The target is a DUF2891 family protein from Pseudomonadota: MADDAAIARLARAVLDCSLPKAQWTHEAHFALALWLARERPDCLEPDAIRAVITRYNEATLTPNSDSAGYHHTITLASLRGARACLAQAAPDAPLGAVLAGLMASPLGRSDWLLDYWSRPVLMSVEARRDWVEPDLAPLPF

The starting design is a 66-residue minibinder: MKLSKKEKKKFRKILEDNGGDLEKFHRKFLKSKGIEESEESLFDDVIENMTEEEFEETKFASQLKW

Predicted structure:
């Protein structure tokens, strides 16, 4: 994901459910979050982002169940991280630069959540459905 | 310990659905095993050479999506 035009195209492809599932990567999730924060911040409200991701999953035949698909705790934790990165950047910083910095930070690891939640807690039905507080360490954002 | 033939078929879809996140890891994996990547499918090469433990870690990582 090299530039702002590519980020915008990816974000719009998620919103219209045309993004191929294999391209819905860890980086792509953050690209969407950053783009929404600037262009559609109403979509970052908890119920709104749940609807966006759940709809994309349905369109790509990914079940949204107690054991698969949309994960509310992971989503909200990740949005906090994305907002923190954006807040530390200049207001007019290109999203490509913000995303590159985010991916170079600890958030760029696909398993960063495990610094804060144990596996049993993070993968619980409760954490998938609703916000569950970290059990290992508080989030730094 | 390598995946059985049945397990290999079962898990190919998981890898293909997550290929964008795992492609760089898989190329590095094949290189570390001294295996030349085929043009037909990166995931077949990985699946043929992955242990059960390596696959279970990949599967768990795929579950950390939003």
């Amino acid at each position: 994901m090299a530039d702002d035009a590519a980020i915008a195209r990816l974000a719009r492809a998620v919103l219209d459910c045309s993004l191929p599932k294999a391209q819905w990567t860890h980086e792509a999730h953050f690209a969407l979050a950053l783009w929404l924060a600037r262009e559609r911040p109403d979509c970052l409200e908890p119920d709104a982002i749940r609807a966006v991701i759940t709809r994309y999953n349905e369109a790509t035949l990914t079940p949204n169940s107690d054991s698969a698909g949309y994960h509310h705790t992971i989503t909200l934790a990740s949005l906090r991280g994305a907002r923190a990165c954006l807040a530390q950047a200049a207001p007019d910083a290109p999203l490509g630069a913000v995303l590159a910095g985010l991916m170079a930070s600890p958030l760029g690891r696909s398993d960063w959540l495990l610094d804060y939640w144990s596996r049993p807690v993070l993968m619980s039905v409760e954490a998938r459905r609703d916000w569950v507080e970290p059990d290992l360490a508080p989030l730094p954002f | 310990m390598k995946l059985s033939k049945k397990e290999k078929k079962k898990f190919r879809k998981i890898l293909e659905d997550n290929g964008g996140d795992l492609e760089k890891f898989h190329r590095k994996f094949l290189k570390s095993k001294g295996i030349e990547e085929s043009e037909e499918s990166l995931f077949d090469d990985v699946i043929e050479n992955m242990t059960e433990e390596e696959f279970e870690e990949t599967k768990f990582a795929s579950q950390l999506k939003w």

The site spans several helices and loops of the target. The binder's first helix lies against target Lys21, Thr25 and His26, and its third against target Leu114, Arg119 and Met123. Its C-terminal loop reaches a largely nonpolar pocket whose lining includes target Phe30, Ile53, Ile74 and Leu79.

All structures here are computer models, and the effects on binding are predicted from them, not measured. Each step mutates the reference, the best design so far, which is replaced only when a variant outranks it.

## Step 1: D21S/Q63I

Binder Asp21 rests against target Thr25 and His26 and hydrogen-bonds to the His26 backbone, while binder Gln63 only grazes target Ile74 and Met123. With D21S/Q63I, predicted binding is weakened relative to the reference. The variant cannot be placed reliably on the target. Serine may be a poor stand-in for the carboxylate, although either mutation could be responsible.

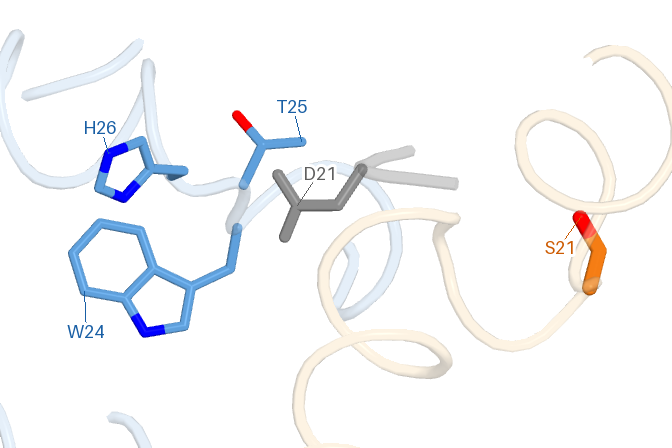
D21S overlaid on the reference pose, with the old side chain in gray, the new one in orange, and target Trp24, Thr25 and His26 in blue. Here and below, any dashes link polar atoms that lie close in one sampled model; the text follows the consensus of the predictions, so the two can differ.

## Step 2: D21T/K65V

D21T/K65V changes the same aspartate along with binder Lys65, which hydrogen-bonds to the backbone of target Trp24. If the binder acquires both mutations, the complex is expected to be less stable. Its geometry is uncertain, but two short, branched side chains plausibly fail to reproduce the bonds to the target backbone.

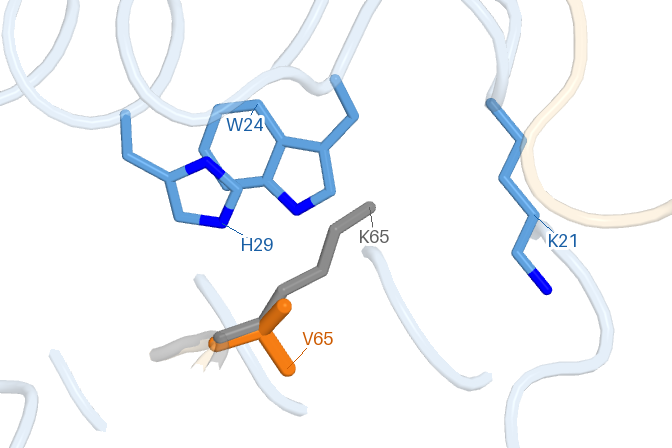
K65V beside target Lys21, Trp24 and His29.

## Step 3: E57T/F60D

In the binder's third helix, Glu57 forms a salt bridge with target Arg119, and Phe60 lies against target Leu114, Arg119 and Met123. When E57T/F60D is introduced, computed affinity falls. No dependable pose emerges. Threonine gives up the charge and aspartate brings a carboxylate to a mostly nonpolar patch, so both may contribute.

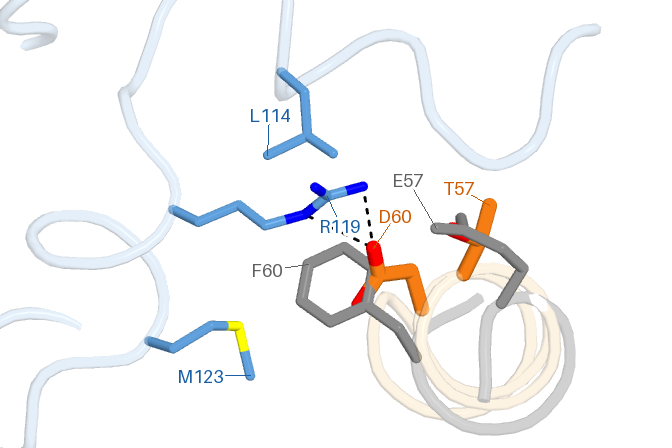
E57T/F60D with target Leu114, Arg119 and Met123.

## Step 4: G20K/E37S

Binder Gly20, in the first helix, brushes target Ala22 and Thr25, while binder Glu37 sits in a loop with no lasting target contact. The G20K/E37S variant is predicted to bind more strongly and becomes the reference. Lys20 now lies against target Thr25, and Ser37 stays free of the target. The added packing may help, as may lysine's greater helix propensity, but the effects of the two mutations cannot be separated.

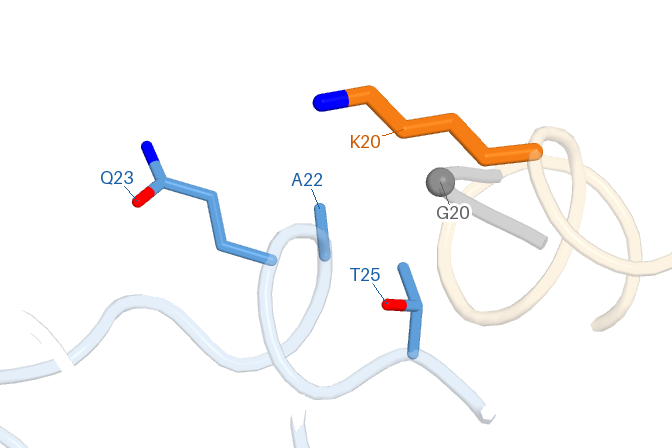
G20K near target Ala22, Gln23 and Thr25.

## Step 5: W66S

The binder's terminal Trp66 nestles among target His29, Phe30, Ala33, Ile53, Ile74, Thr75, Ser78 and Leu79. It also makes backbone hydrogen bonds with target His71 and Thr75, and a further bond to Ser78. W66S makes the design a far poorer predicted binder. The model gives no trustworthy placement, probably because serine is much too small to fill the space the indole occupies.

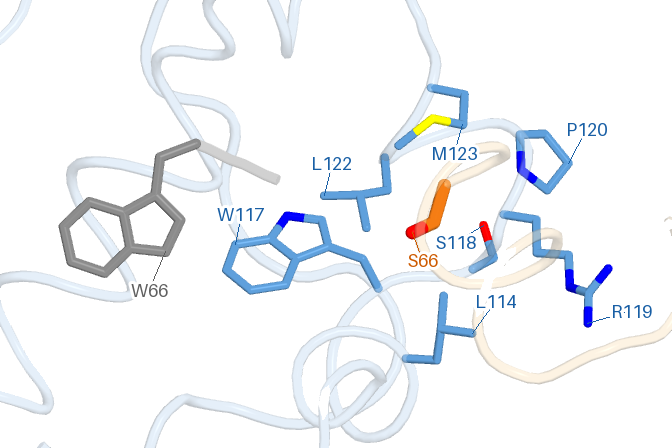
W66S overlaid on the reference pose, with target residues including Leu114, Trp117, Arg119 and Met123.

## Step 6: F60Y

F60Y adds a hydroxyl to the binder ring that meets target Leu114, Arg119 and Met123. The prediction is weakened binding. The new contacts cannot be assigned, but this single mutation shows that an aromatic ring alone is not enough. The hydroxyl may crowd the patch or lose its water without finding a partner.

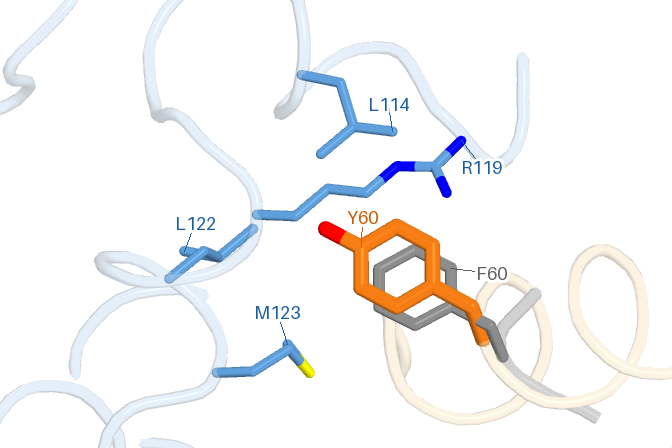
F60Y among target Leu114, Arg119, Leu122 and Met123.

## Step 7: W66N

W66N replaces the binder's pocket-filling tryptophan with a small amide. With this mutation, the complex is expected to be far less stable. No reliable arrangement is found. Asparagine can donate a hydrogen bond, as indole does, but that seems to be little compensation for the missing nonpolar surface.

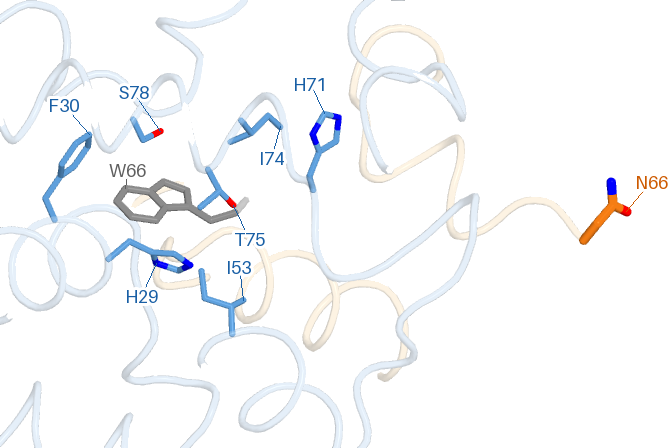
W66N overlaid on the reference pose, with target residues including Phe30, Ile53, His71 and Ser78.

## Step 8: W66Y

W66Y offers the same target pocket a phenol in place of the binder's indole. When tyrosine goes in, predicted affinity falls sharply. The pose is unresolved even though the residue is still aromatic and can donate a hydrogen bond. The pocket appears to select for the size and shape of the fused rings.

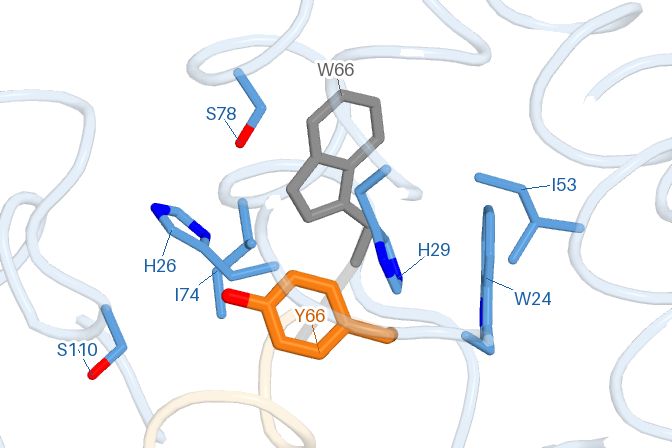
W66Y with target residues including Trp24, His29, Ile53 and Ile74.

## Step 9: L64S

Leu64, in the binder's terminal loop, leans on target Asp111 and Leu114. The L64S variant is computed to bind much less strongly than the reference. Its position on the target is unclear. Serine offers little hydrophobic surface, and the leucine may also help to steady the loop that carries Trp66.

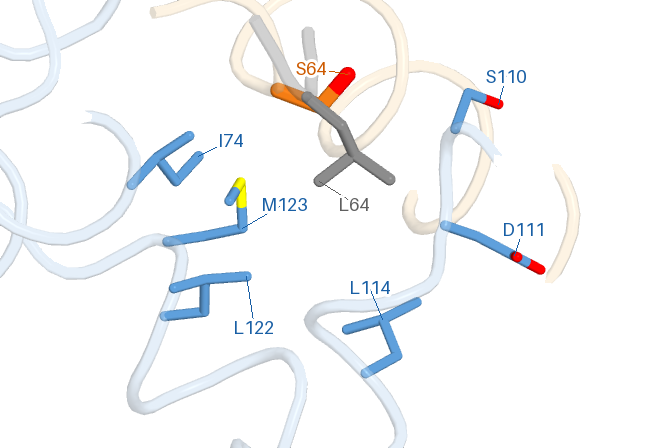
L64S with target residues including Ile74, Asp111 and Leu114.

## Step 10: D21E

D21E lengthens binder Asp21, the partner of target Thr25 and His26, by one methylene while keeping its charge. In the prediction, this makes a far poorer binder. With no dependable pose, the cause can only be inferred: a hydrogen bond to the target backbone demands a particular distance and angle, which the longer side chain may miss.

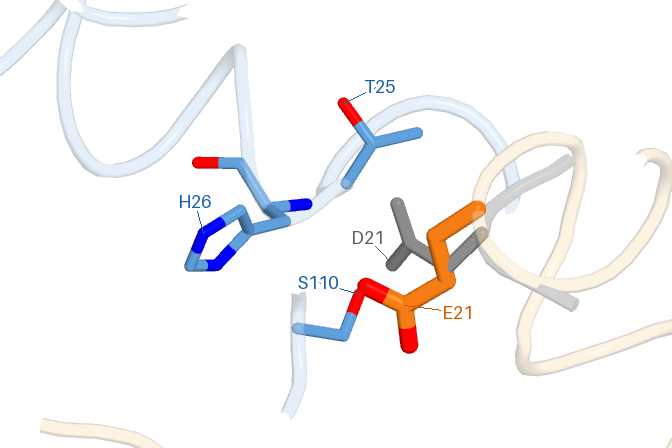
D21E overlaid on the reference pose, near target Thr25, His26 and Ser110.

## Step 11: K20P/W66I

Binder Lys20 touches target Thr25, and binder Trp66 occupies the pocket. For K20P/W66I, modelled binding is greatly weakened. No clear binding mode remains. Proline may distort the first helix, and isoleucine, though hydrophobic, lacks the indole's broad face. The earlier results at position 66 suggest that losing tryptophan could suffice, so the cost of proline is unknown.

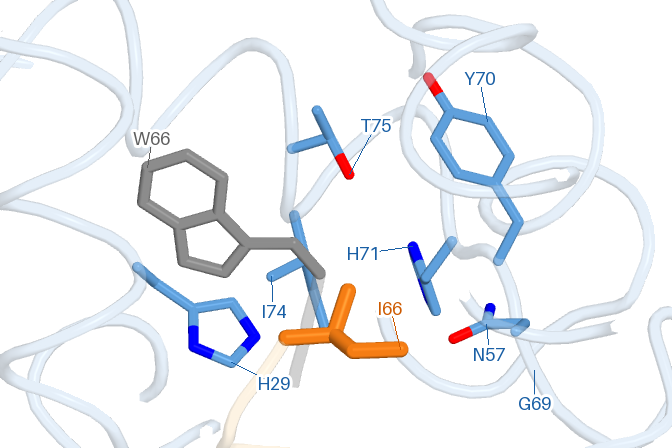
W66I with target residues including His29, His71, Ile74 and Thr75.

## Step 12: K31E/F60L

Lys31, in the binder's first helix, has no persistent target contact, whereas binder Phe60 covers the patch around target Leu114 and Met123. Given K31E/F60L, the complex is expected to be less stable. Its contacts are uncertain. Leucine may cover the patch less fully than a flat ring, although the charge reversal at position 31 could also matter.

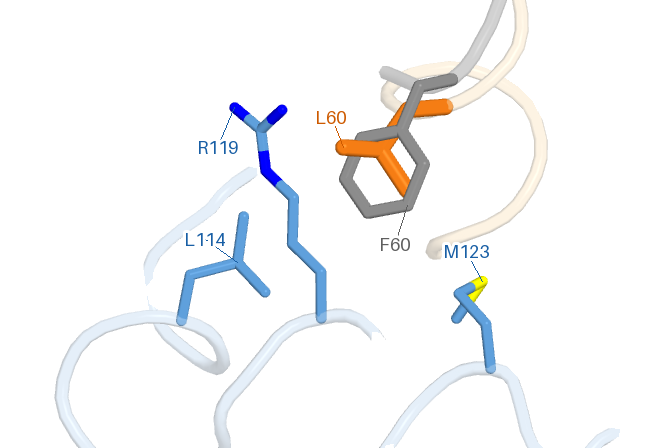
F60L against target Leu114, Arg119 and Met123.

## Step 13: F11L

Phe11 belongs to the binder's first helix and does not consistently meet the target. When F11L is introduced, predicted affinity rises, and the mutation joins G20K/E37S in the reference. Leu11 makes no lasting target contact either, so the contacts do not explain the gain. A change in the binder's own packing is one possibility.

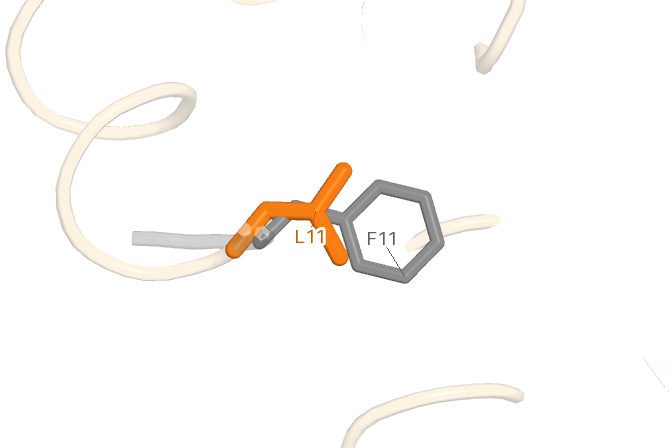
F11L, with no target residue close enough to be drawn.

## Step 14: F60I/K65T

F60I/K65T replaces the binder's ring beside target Leu114, Arg119 and Met123, together with the lysine bonded to the backbone of target Trp24. The variant is predicted to bind far less strongly than the reference. It has no well-defined pose. Branched isoleucine may fit the patch poorly and threonine may fall short of Trp24, but their shares of the loss are unknown.

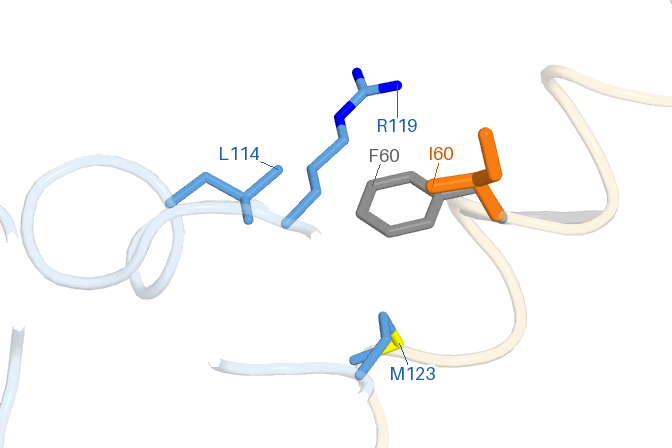
F60I beside target Leu114, Arg119 and Met123.

## Step 15: D17Y/D21E

Binder Asp17 lies against target Lys21 and forms a salt bridge with it, while binder Asp21 bonds to the backbone of target His26. D17Y/D21E yields a much poorer predicted binder. The variant cannot be positioned with confidence. Tyrosine cannot keep the salt bridge, but D21E alone is already very costly in step 10, so little can be concluded about position 17.

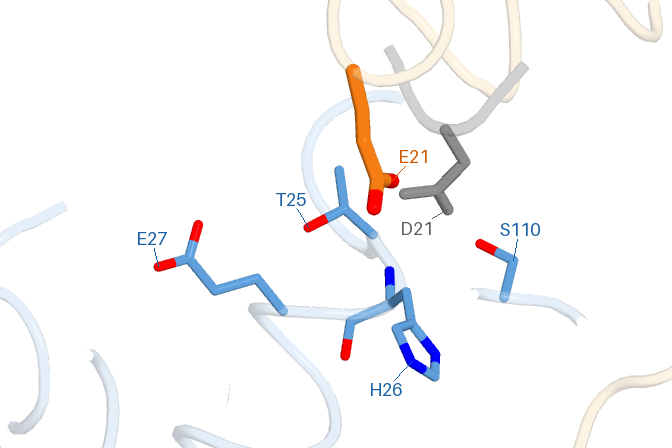
D21E overlaid on the reference pose, with target Thr25, His26, Glu27 and Ser110.

## Step 16: D21P

D21P places proline where the binder's first helix meets target Thr25 and His26. Computed binding is severely weakened, and the model settles on no reliable pose. Proline has no side-chain acceptor for the His26 backbone and restricts the binder's own main chain, either of which could account for the loss.

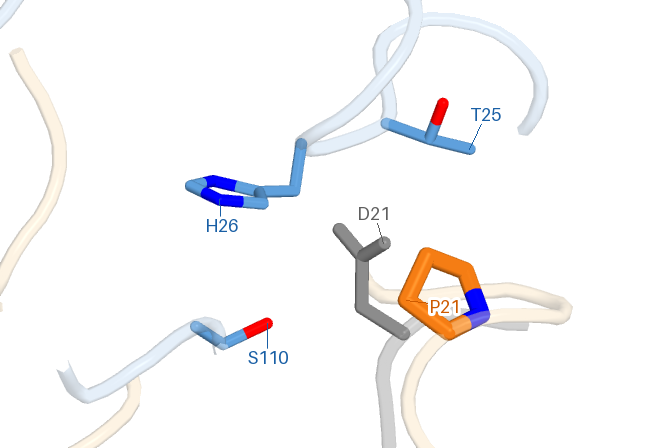
D21P overlaid on the reference pose, near target Thr25, His26 and Ser110.

## Step 17: E57K/L64F

In the current reference, binder Glu57 pairs with target Arg119, and binder Leu64 rests on target Asp111. With E57K/L64F, the complex is expected to be much less stable. The new contacts are undetermined. Lysine would turn an attraction to Arg119 into a repulsion, and phenylalanine may be too bulky for the leucine's place, but neither mutation is tested alone.

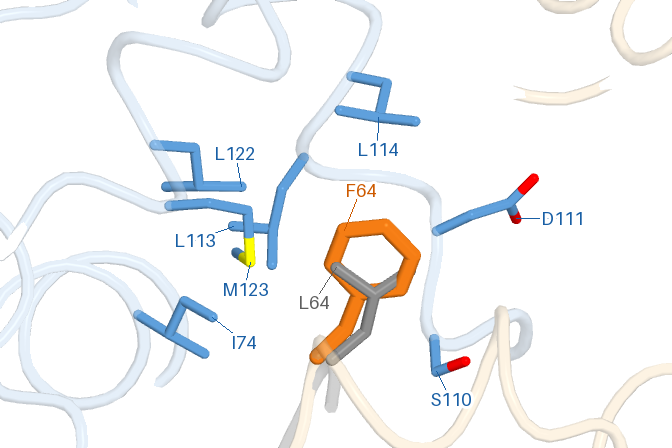
L64F with target residues including Ile74, Asp111, Leu114 and Met123.

## Step 18: F29V

Phe29, in the binder's first helix, makes no sustained contact with the target. The F29V variant is predicted to bind far more strongly and becomes the reference. Val29 also has no regular target partner, so direct contact does not account for this large gain. The smaller side chain may let the binder's helices settle in a way that better presents the interface.

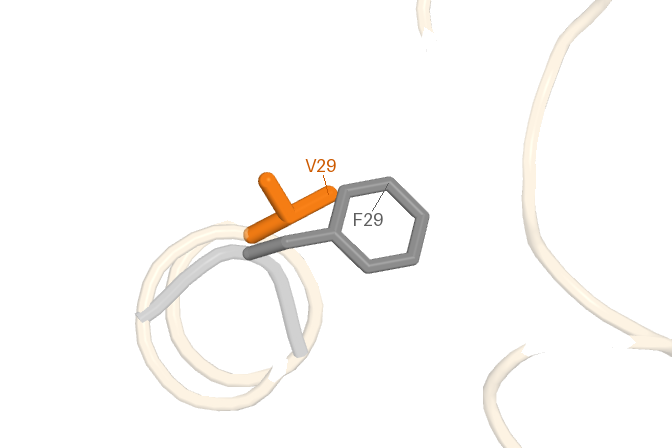
F29V, with no target residue near enough to be shown.

## The resulting design

The best design overall carries F11L/G20K/F29V/E37S and ranks far above the start in predicted binding: MKLSKKEKKKLRKILEDNGKDLEKFHRKVLKSKGIESSEESLFDDVIENMTEEEFEETKFASQLKW

Its interface is modelled with confidence and keeps most of the starting contacts. Binder Lys20 rests on target Thr25, binder Lys65 now also touches target His29, and binder Leu64 retains target Asp111 but not Leu114. Binder Lys13 sits close to the like charge of target Lys21, a possible liability that remains untested.

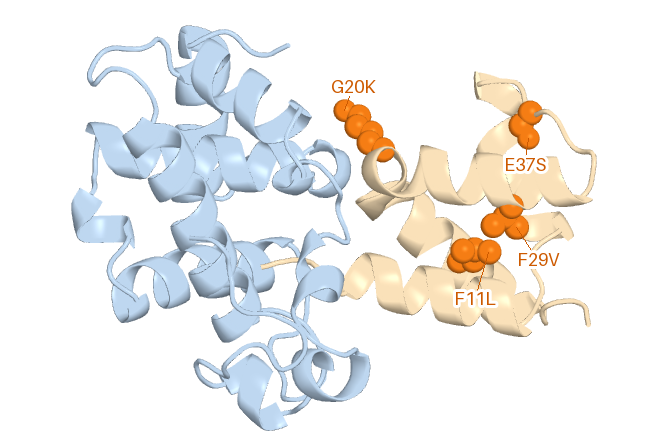
The whole final complex, with the target in pale blue, the binder in pale orange, and the side chains that differ from the start as orange spheres.

## What the target asks of a binder

The predictions favor tryptophan at binder position 66 to fill the nonpolar pocket, leucine at 64 beside target Asp111, and phenylalanine at 60 against target Leu114, Arg119 and Met123. They also favor aspartate at binder position 21, whose short carboxylate reaches the backbone of target His26. Even close analogues are best avoided, since W66Y, F60Y and D21E each lower predicted binding on their own.

The binder's salt bridges from Asp17 and Glu57 and its hydrogen bond from Lys65 seem worth keeping, although the evidence comes only from paired mutations. Room for change lies at the rim and away from the target, where the predictions favor Lys20 together with Ser37, and the smaller aliphatic residues Leu11 and Val29 in place of phenylalanines.